User: Which residue stands out at this site on the CobB/CobQ-like glutamine amidotransferase domain-containing protein from Euryarchaeota?

Target: MTGRVGIIWDSPTMFTRLIEDCGFTAELVTPHLLAAPFFRRTFSSVIIPGGFANPAYSSVIPALRACEGRIRRFIQGGGTLIAFGAGIDRPDVYDWLPVIIQYRFGFSEGKPEDRDDHPLNCIIEDYPETISIDGDFQIPDTETDAHIQGYRPDKQGPAVRMRMRGAPVLVEYSLGAGRIILTSLHEYPSRRFLRDICRTEGETLL

Starting 77-residue minibinder: MDKEWILRKAMMDVKYDVRRDRLPENFDALVEATRERLREYNTRNHDERFSEEEIDDVVEEFKEKSPEFVRRYRRRR

The two are predicted to dock like this:
Amino acid sequence: MTGRVGIIWDSPTMFTRLIEDCGFTAELVTPHLLAAPFFRRTFSSVIIPGGFANPAYSSVIPALRACEGRIRRFIQGGGTLIAFGAGIDRPDVYDWLPVIIQYRFGFSEGKPEDRDDHPLNCIIEDYPETISIDGDFQIPDTETDAHIQGYRPDKQGPAVRMRMRGAPVLVEYSLGAGRIILTSLHEYPSRRFLRDICRTEGETLL
Amino acid sequence: MDKEWILRKAMMDVKYDVRRDRLPENFDALVEATRERLREYNTRNHDERFSEEEIDDVVEEFKEKSPEFVRRYRRRR
């Protein structure tokens, strides 16, 4: 099983090692490459590490916003996008995705209560008494209202896969042939999770 | 600079290495691995650096804010 995983970040990250430990190929996609008009790569999945919207840690958010169409087409074509917690206390930091979701920044630890019985919950390998989050999500009623879901007829979700203290911390959408996974978990994903989501039956153009 | 973010990232890296059997599961080793990662941050960040005193303060703050981590490894040792 092979697969190419794009990591959108300014410089190499621990995700390179995580991905390679699973047997996949990791490729760094810097903001300059992502924004370049002739940059073309195929991936099974793309990872946006935690802290992506905090200018103290990365400069990727302007490129994500400039490339929202490319990102949308990647997902619609079968790609999996995984974004971790944005790392700044601003609700609109996921506006580069075709979803309506808000983010509240704040570190805490707690029990991973109220998770559904879904394969994505393997993201935590061994569930300890407490896990760390860097925030939580708010999903406005407008995103779940059936009367307005029709503006993206190929979109399904949000599906809240895990909550902490009643707030979503792991959320999934499907869009076309692909999916979007958003998480404020401040933990590296398990090997099982990465093998499952980065495994490819085909790579998709970013 | 958000020192809490950097510390938590260092601890994520340490936890990963422990789960992969690349680092032993004892408290002193975990503390020293965390210090090493904070010093690594210093080498990559030309504009802002942790002093050795600041590294000590950040590590102590982590111990206070991560009772499961401290309690878990203390009980093993």

Expert: The target's His186, a loop residue against which the binder's first helix lays Trp5, Arg8 and Met12. Every structure and outcome here is a computed prediction, untested by experiment.

User: Does Y16T improve affinity?

Expert: No, predicted affinity is steady. The binder's Tyr16, in helix 1, packs against the target's Met14, Leu18 and Tyr188 and hydrogen-bonds to its Asp21. The smaller threonine keeps only Met14 and Tyr188, which suggests the ring's longer reach is dispensable. The starting design remains the current lead.

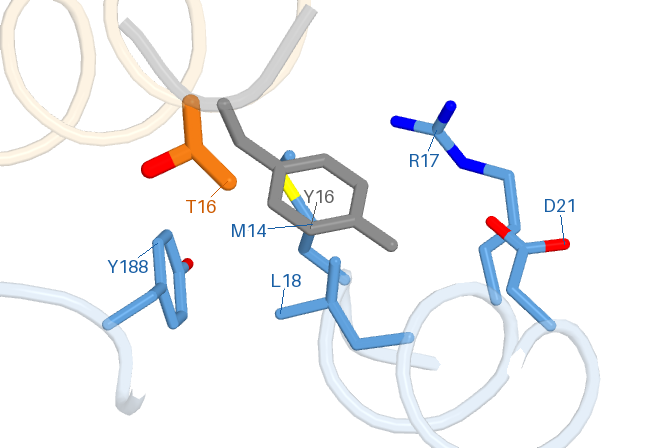
Y16T near the target's Met14, Leu18, Asp21 and Tyr188, with the old side chain gray, the new one orange and target residues blue. Throughout, dashed lines are the polar contacts of just the one model drawn; the text counts only contacts that most of the models share.

User: Is D13F/D17M/R20Q deleterious to binding?

Expert: Yes, severely so in the prediction. In helix 1, Asp13 hydrogen-bonds to the target's Tyr188, while Asp17 and Arg20 form salt bridges with the target's Arg17 and Asp21, respectively. The mutant has no reliable placement. Removing these charges may be the cause, but no single mutation can be blamed.

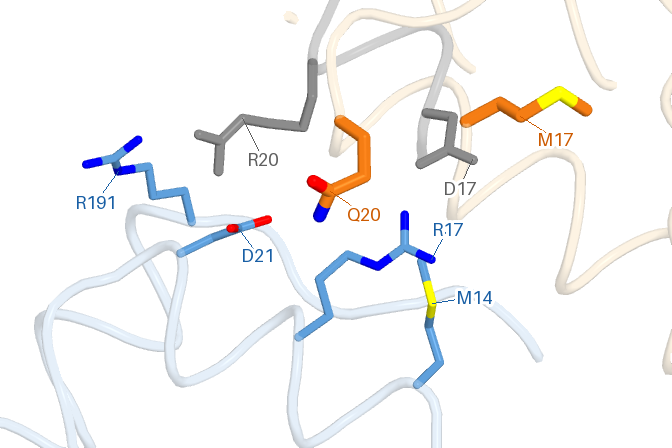
D17M and R20Q, overlaid on the earlier pose, near the target's Met14, Arg17, Asp21 and Arg191.

User: Is R8E/D13S/R22K likely to make the binder stickier?

Expert: No, likely far less sticky, and its pose is uncertain. The binder's Arg8 pairs with the target's Glu109, so glutamate could turn attraction into repulsion. Ser13 may be too short to reach the target's Tyr188, while Lys22, in helix 2, keeps the charge that pairs with the target's Asp21.

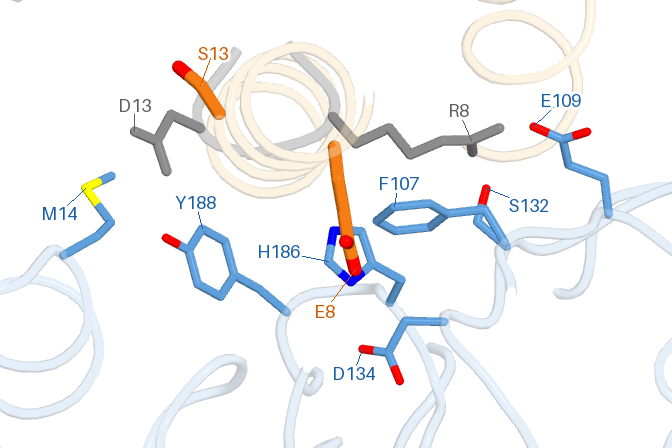
R8E and D13S, overlaid on the earlier pose, near the target's Phe107, Glu109, His186 and Tyr188.

User: True or false: R8Y/M12W/E68Y would outperform the current lead.

Expert: False, it is predicted to underperform badly. Tyr8 cannot form a salt bridge, and Trp12 adds bulk where methionine fits against the target's His186, Glu187 and Tyr188. Glu68, in helix 3, is also replaced. With no dependable pose, crowding is only a guess.

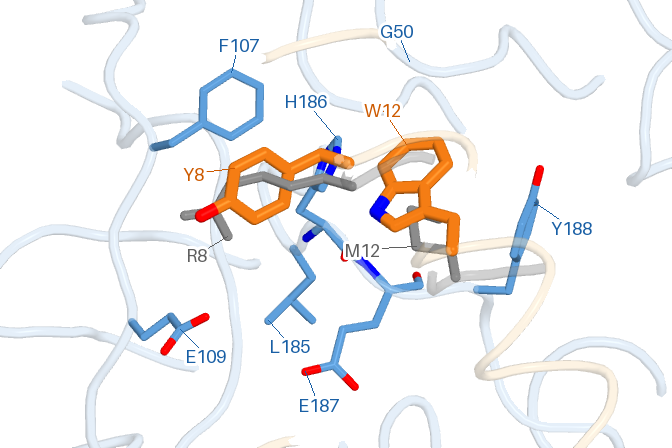
R8Y and M12W near the target's Phe107, Glu109, His186, Glu187 and Tyr188.

User: Does E68L bring about stronger binding?

Expert: No, computed binding about matches the current lead. The binder's Glu68 rests against the target's Thr130, whereas leucine finds no lasting partner, so this contact seems to matter little.

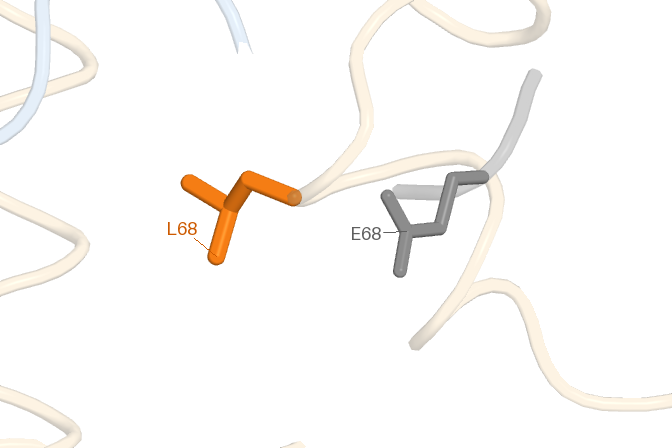
E68L, with the old binder overlaid on the new pose and no target residue near enough to draw.

User: Does D2Y/R19H/R20K raise affinity?

Expert: No, predicted affinity drops. In helix 1, Tyr2 trades a backbone hydrogen bond with the target's Tyr57 for packing on its Ala56, and His19 loses a faint contact with its Glu125. Lys20 gives up the salt bridge to the target's Asp21 yet stays near its Arg191, plausibly leaving repulsion uncompensated.

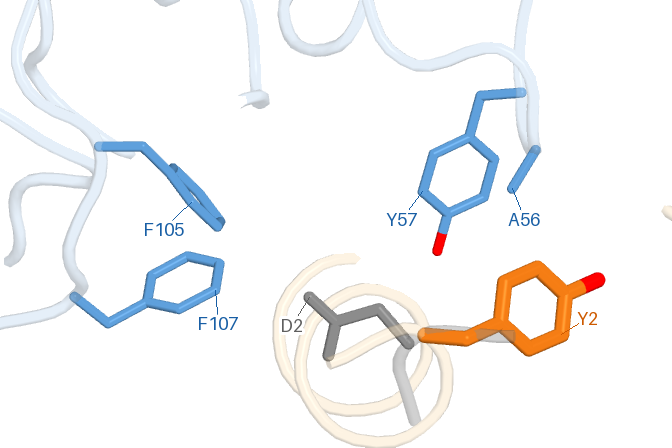
D2Y near the target's Ala56 and Tyr57.

User: Is K9N deleterious?

Expert: No, it is predicted to be advantageous. In helix 1, Lys9 hydrogen-bonds to the target's Tyr188; the shorter, neutral asparagine bonds to His186 instead. The binder's Arg44, in helix 2, also gains a salt bridge with the target's Asp10 and packing on its Ala56, so the benefit may partly reflect a reseated binder. This mutant becomes the current lead.

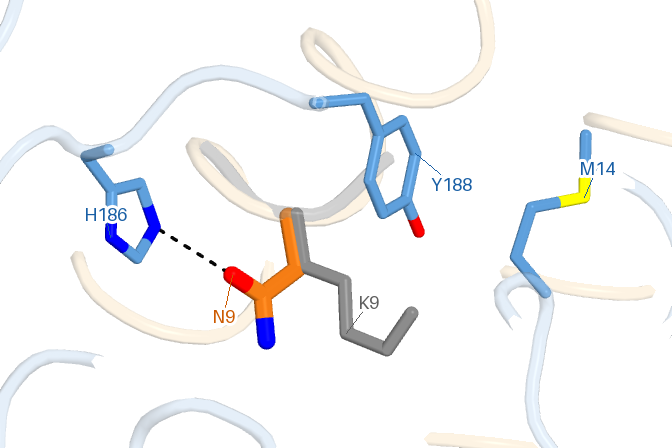
K9N near the target's Met14, His186 and Tyr188.

User: Is R76K likely to make it stickier?

Expert: No, likely less sticky. Arg76, in helix 3, lies against the target's Pro128, and lysine does not hold that contact. The binder's Arg44 also stops packing on the target's Asp10. Arginine's broad, flat tip may suit the proline better.

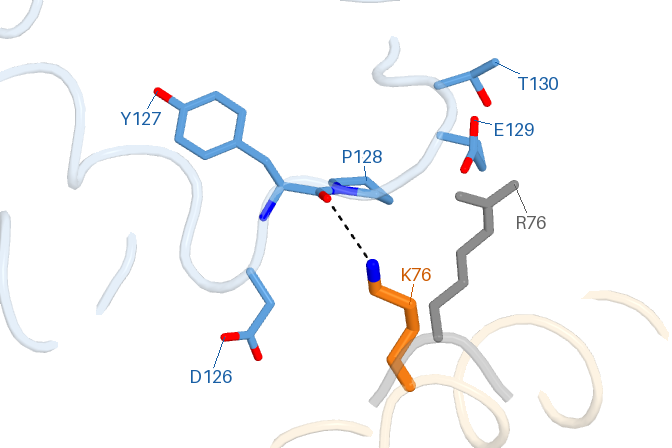
R76K near the target's Tyr127, Pro128 and Glu129.

User: True or false: D13A would outperform the current lead.

Expert: False, it is expected to fall far short. Alanine cannot accept the hydrogen bond from the target's Tyr188 and only grazes that residue. Other contacts go too, including the binder's Arg19 with the target's Glu125 and its Tyr41 with the target's Tyr57. Asp13 appears to anchor the wider interface, which could also help explain the earlier mutants that replace it.

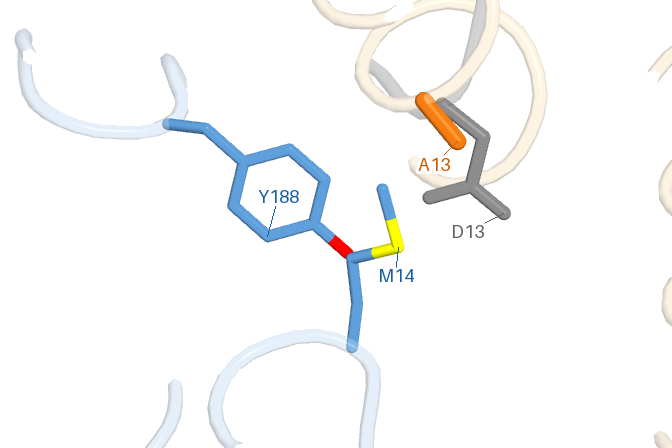
D13A near the target's Met14 and Tyr188.

User: Does R8H/R44L/R77K give stronger binding?

Expert: No, modelled binding weakens greatly. His8 still touches the target's Phe107 but loses the salt bridge to Glu109. Leu44 abandons the target's Asp10, Ala56, Tyr57 and Ser58, and the binder's neighboring Tyr41 lets go too. Terminal Lys77 loses only a marginal contact. The broken salt bridges are likely culprits, though neither is isolated.

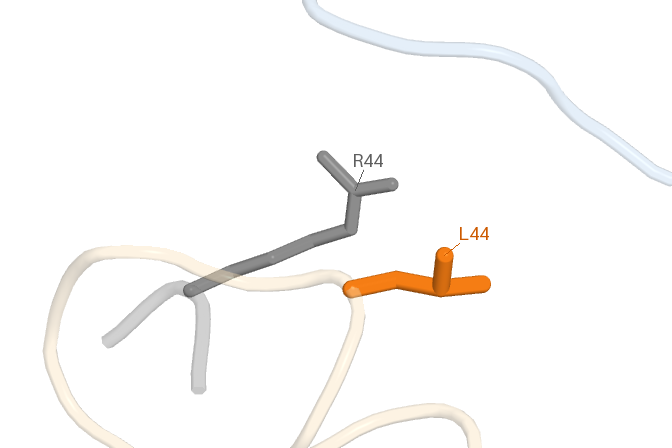
R44L, with the old binder overlaid on the new pose and no target residue near enough to draw.

User: Does D2H/E25K/A29E improve affinity?

Expert: No, predicted affinity falls. Like Asp2 in the current lead, His2 packs on and hydrogen-bonds to the target's Tyr57. Positions 25 and 29, in helix 2, have no persistent target contact before or after. The binder's Tyr41 and Arg44 lose packing, for reasons the mutated residues' contacts don't reveal.

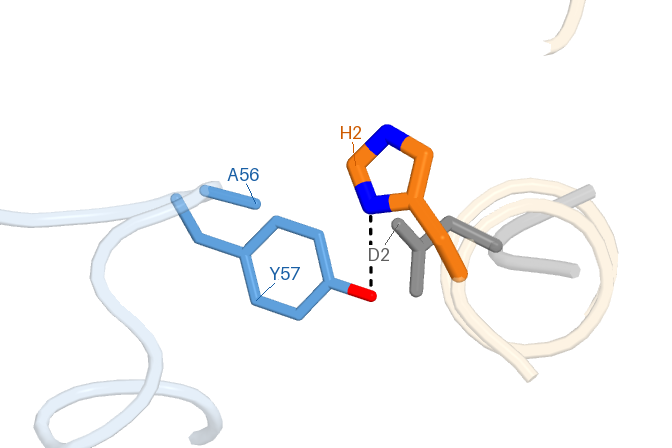
D2H near the target's Ala56 and Tyr57.

User: Is M12R/R20Q/P24A deleterious?

Expert: No, the prediction finds it advantageous. Arg12 keeps methionine's packing on the target's His186, Glu187 and Tyr188, and its charge may suit the glutamate. Gln20 hydrogen-bonds to the target's Arg191, replacing a like-charge encounter. Ala24, in helix 2, stays off the target, as proline does. The credit cannot be divided, and all three carry forward into the current lead.

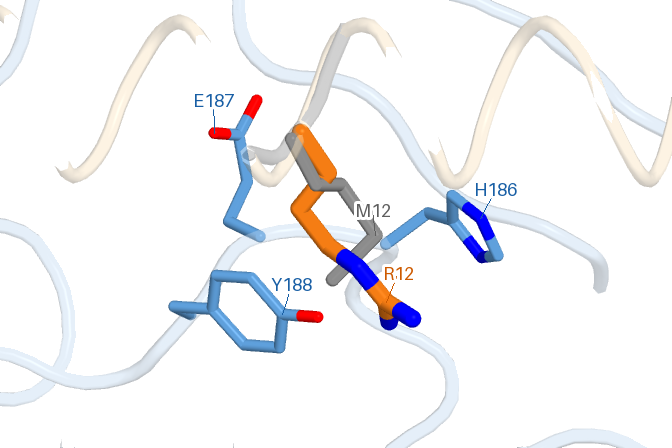
M12R near the target's His186, Glu187 and Tyr188.

User: Is R12H likely to make the binder stickier?

Expert: No, likely much less sticky, with no trustworthy pose. Methionine and arginine both stretch along the target's His186, Glu187 and Tyr188, whereas histidine is short and rigid. Since the mutant carrying Trp12 also fares poorly, a long, flexible chain seems to fit best.

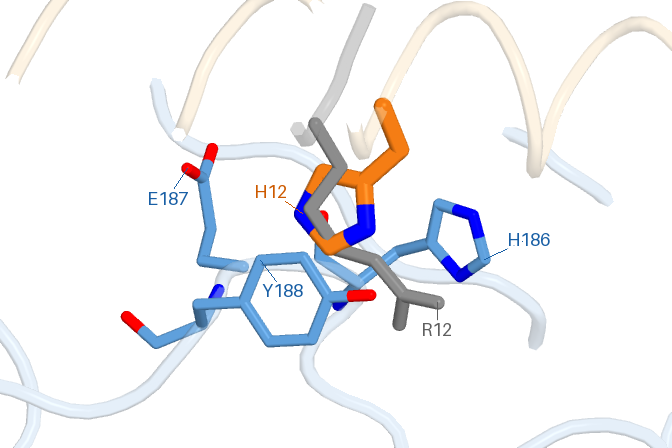
R12H near the target's His186, Glu187 and Tyr188.

User: True or false: Y41F would outperform the current lead.

Expert: False, the two are predicted to roughly tie. In helix 2, phenylalanine keeps the packing on the target's Tyr57 but loses Ala56, so the hydroxyl seems optional. The current lead retains tyrosine.

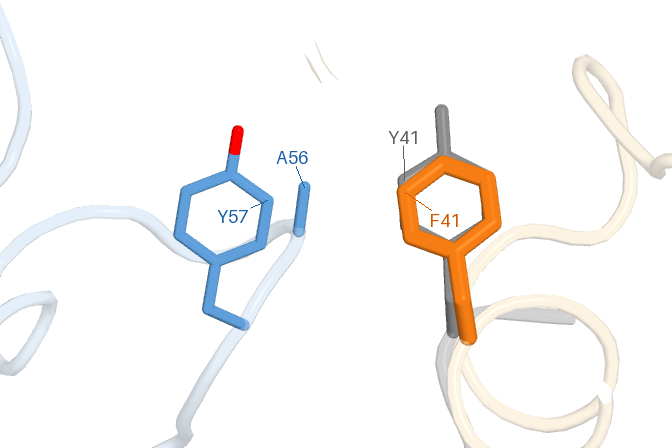
Y41F near the target's Ala56 and Tyr57.

User: Does D2H alone bring about stronger binding?

Expert: Yes, stronger binding is predicted, making this the current lead. Histidine keeps the packing and hydrogen bond with the target's Tyr57, and the binder's Tyr16 gains contact with the target's Arg17. A ring may suit Tyr57 better than a carboxylate, though the contacts don't settle it. The earlier setback with His2 may stem from its companion mutations or the different background.

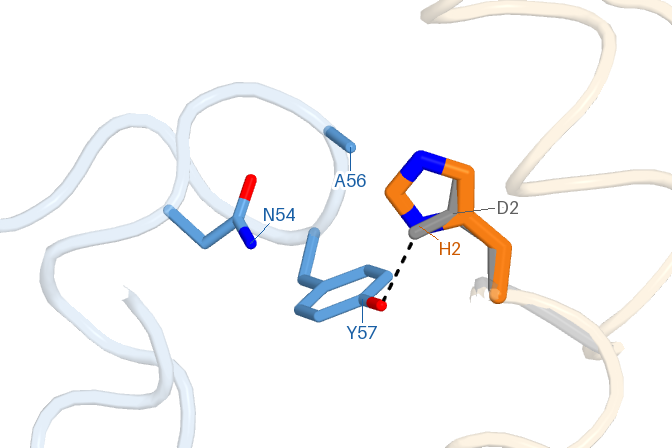
D2H near the target's Asn54, Ala56 and Tyr57.

User: Which design is best overall?

Expert: The one carrying D2H/K9N/M12R/R20Q/P24A, predicted to bind far better than the start, with a confidently modelled interface.

Final sequence: MHKEWILRNAMRDVKYDVRQDRLAENFDALVEATRERLREYNTRNHDERFSEEEIDDVVEEFKEKSPEFVRRYRRRR

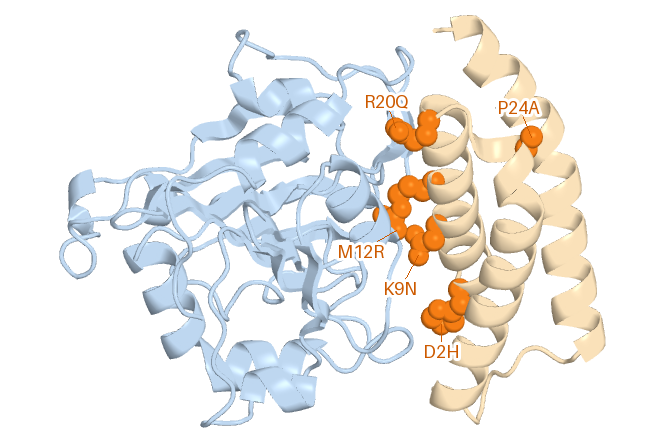
The final complex, with the target pale blue, the binder pale orange and side chains that differ from the start as orange spheres.

User: What does this target want from a binder?

Expert: The predictions favor a first helix with His2 against the target's Tyr57, a short, polar Asn9 for its His186, a long, flexible residue at 12, and Asp13 accepting a hydrogen bond from its Tyr188. Trp5 nestles among the target's Tyr57, Phe105, Phe107 and His186, though no mutant tests it.

They also favor keeping Arg8 and Arg44 opposite the target's Glu109 and Asp10, and neutral Gln20 beside its Arg191, although that evidence comes from combined mutations. Binder positions 16, 41 and 68 tolerate the substitutions tried. The changes to avoid are losing Asp13, putting a ring at 12, swapping Arg76 for lysine, and stripping away salt bridges.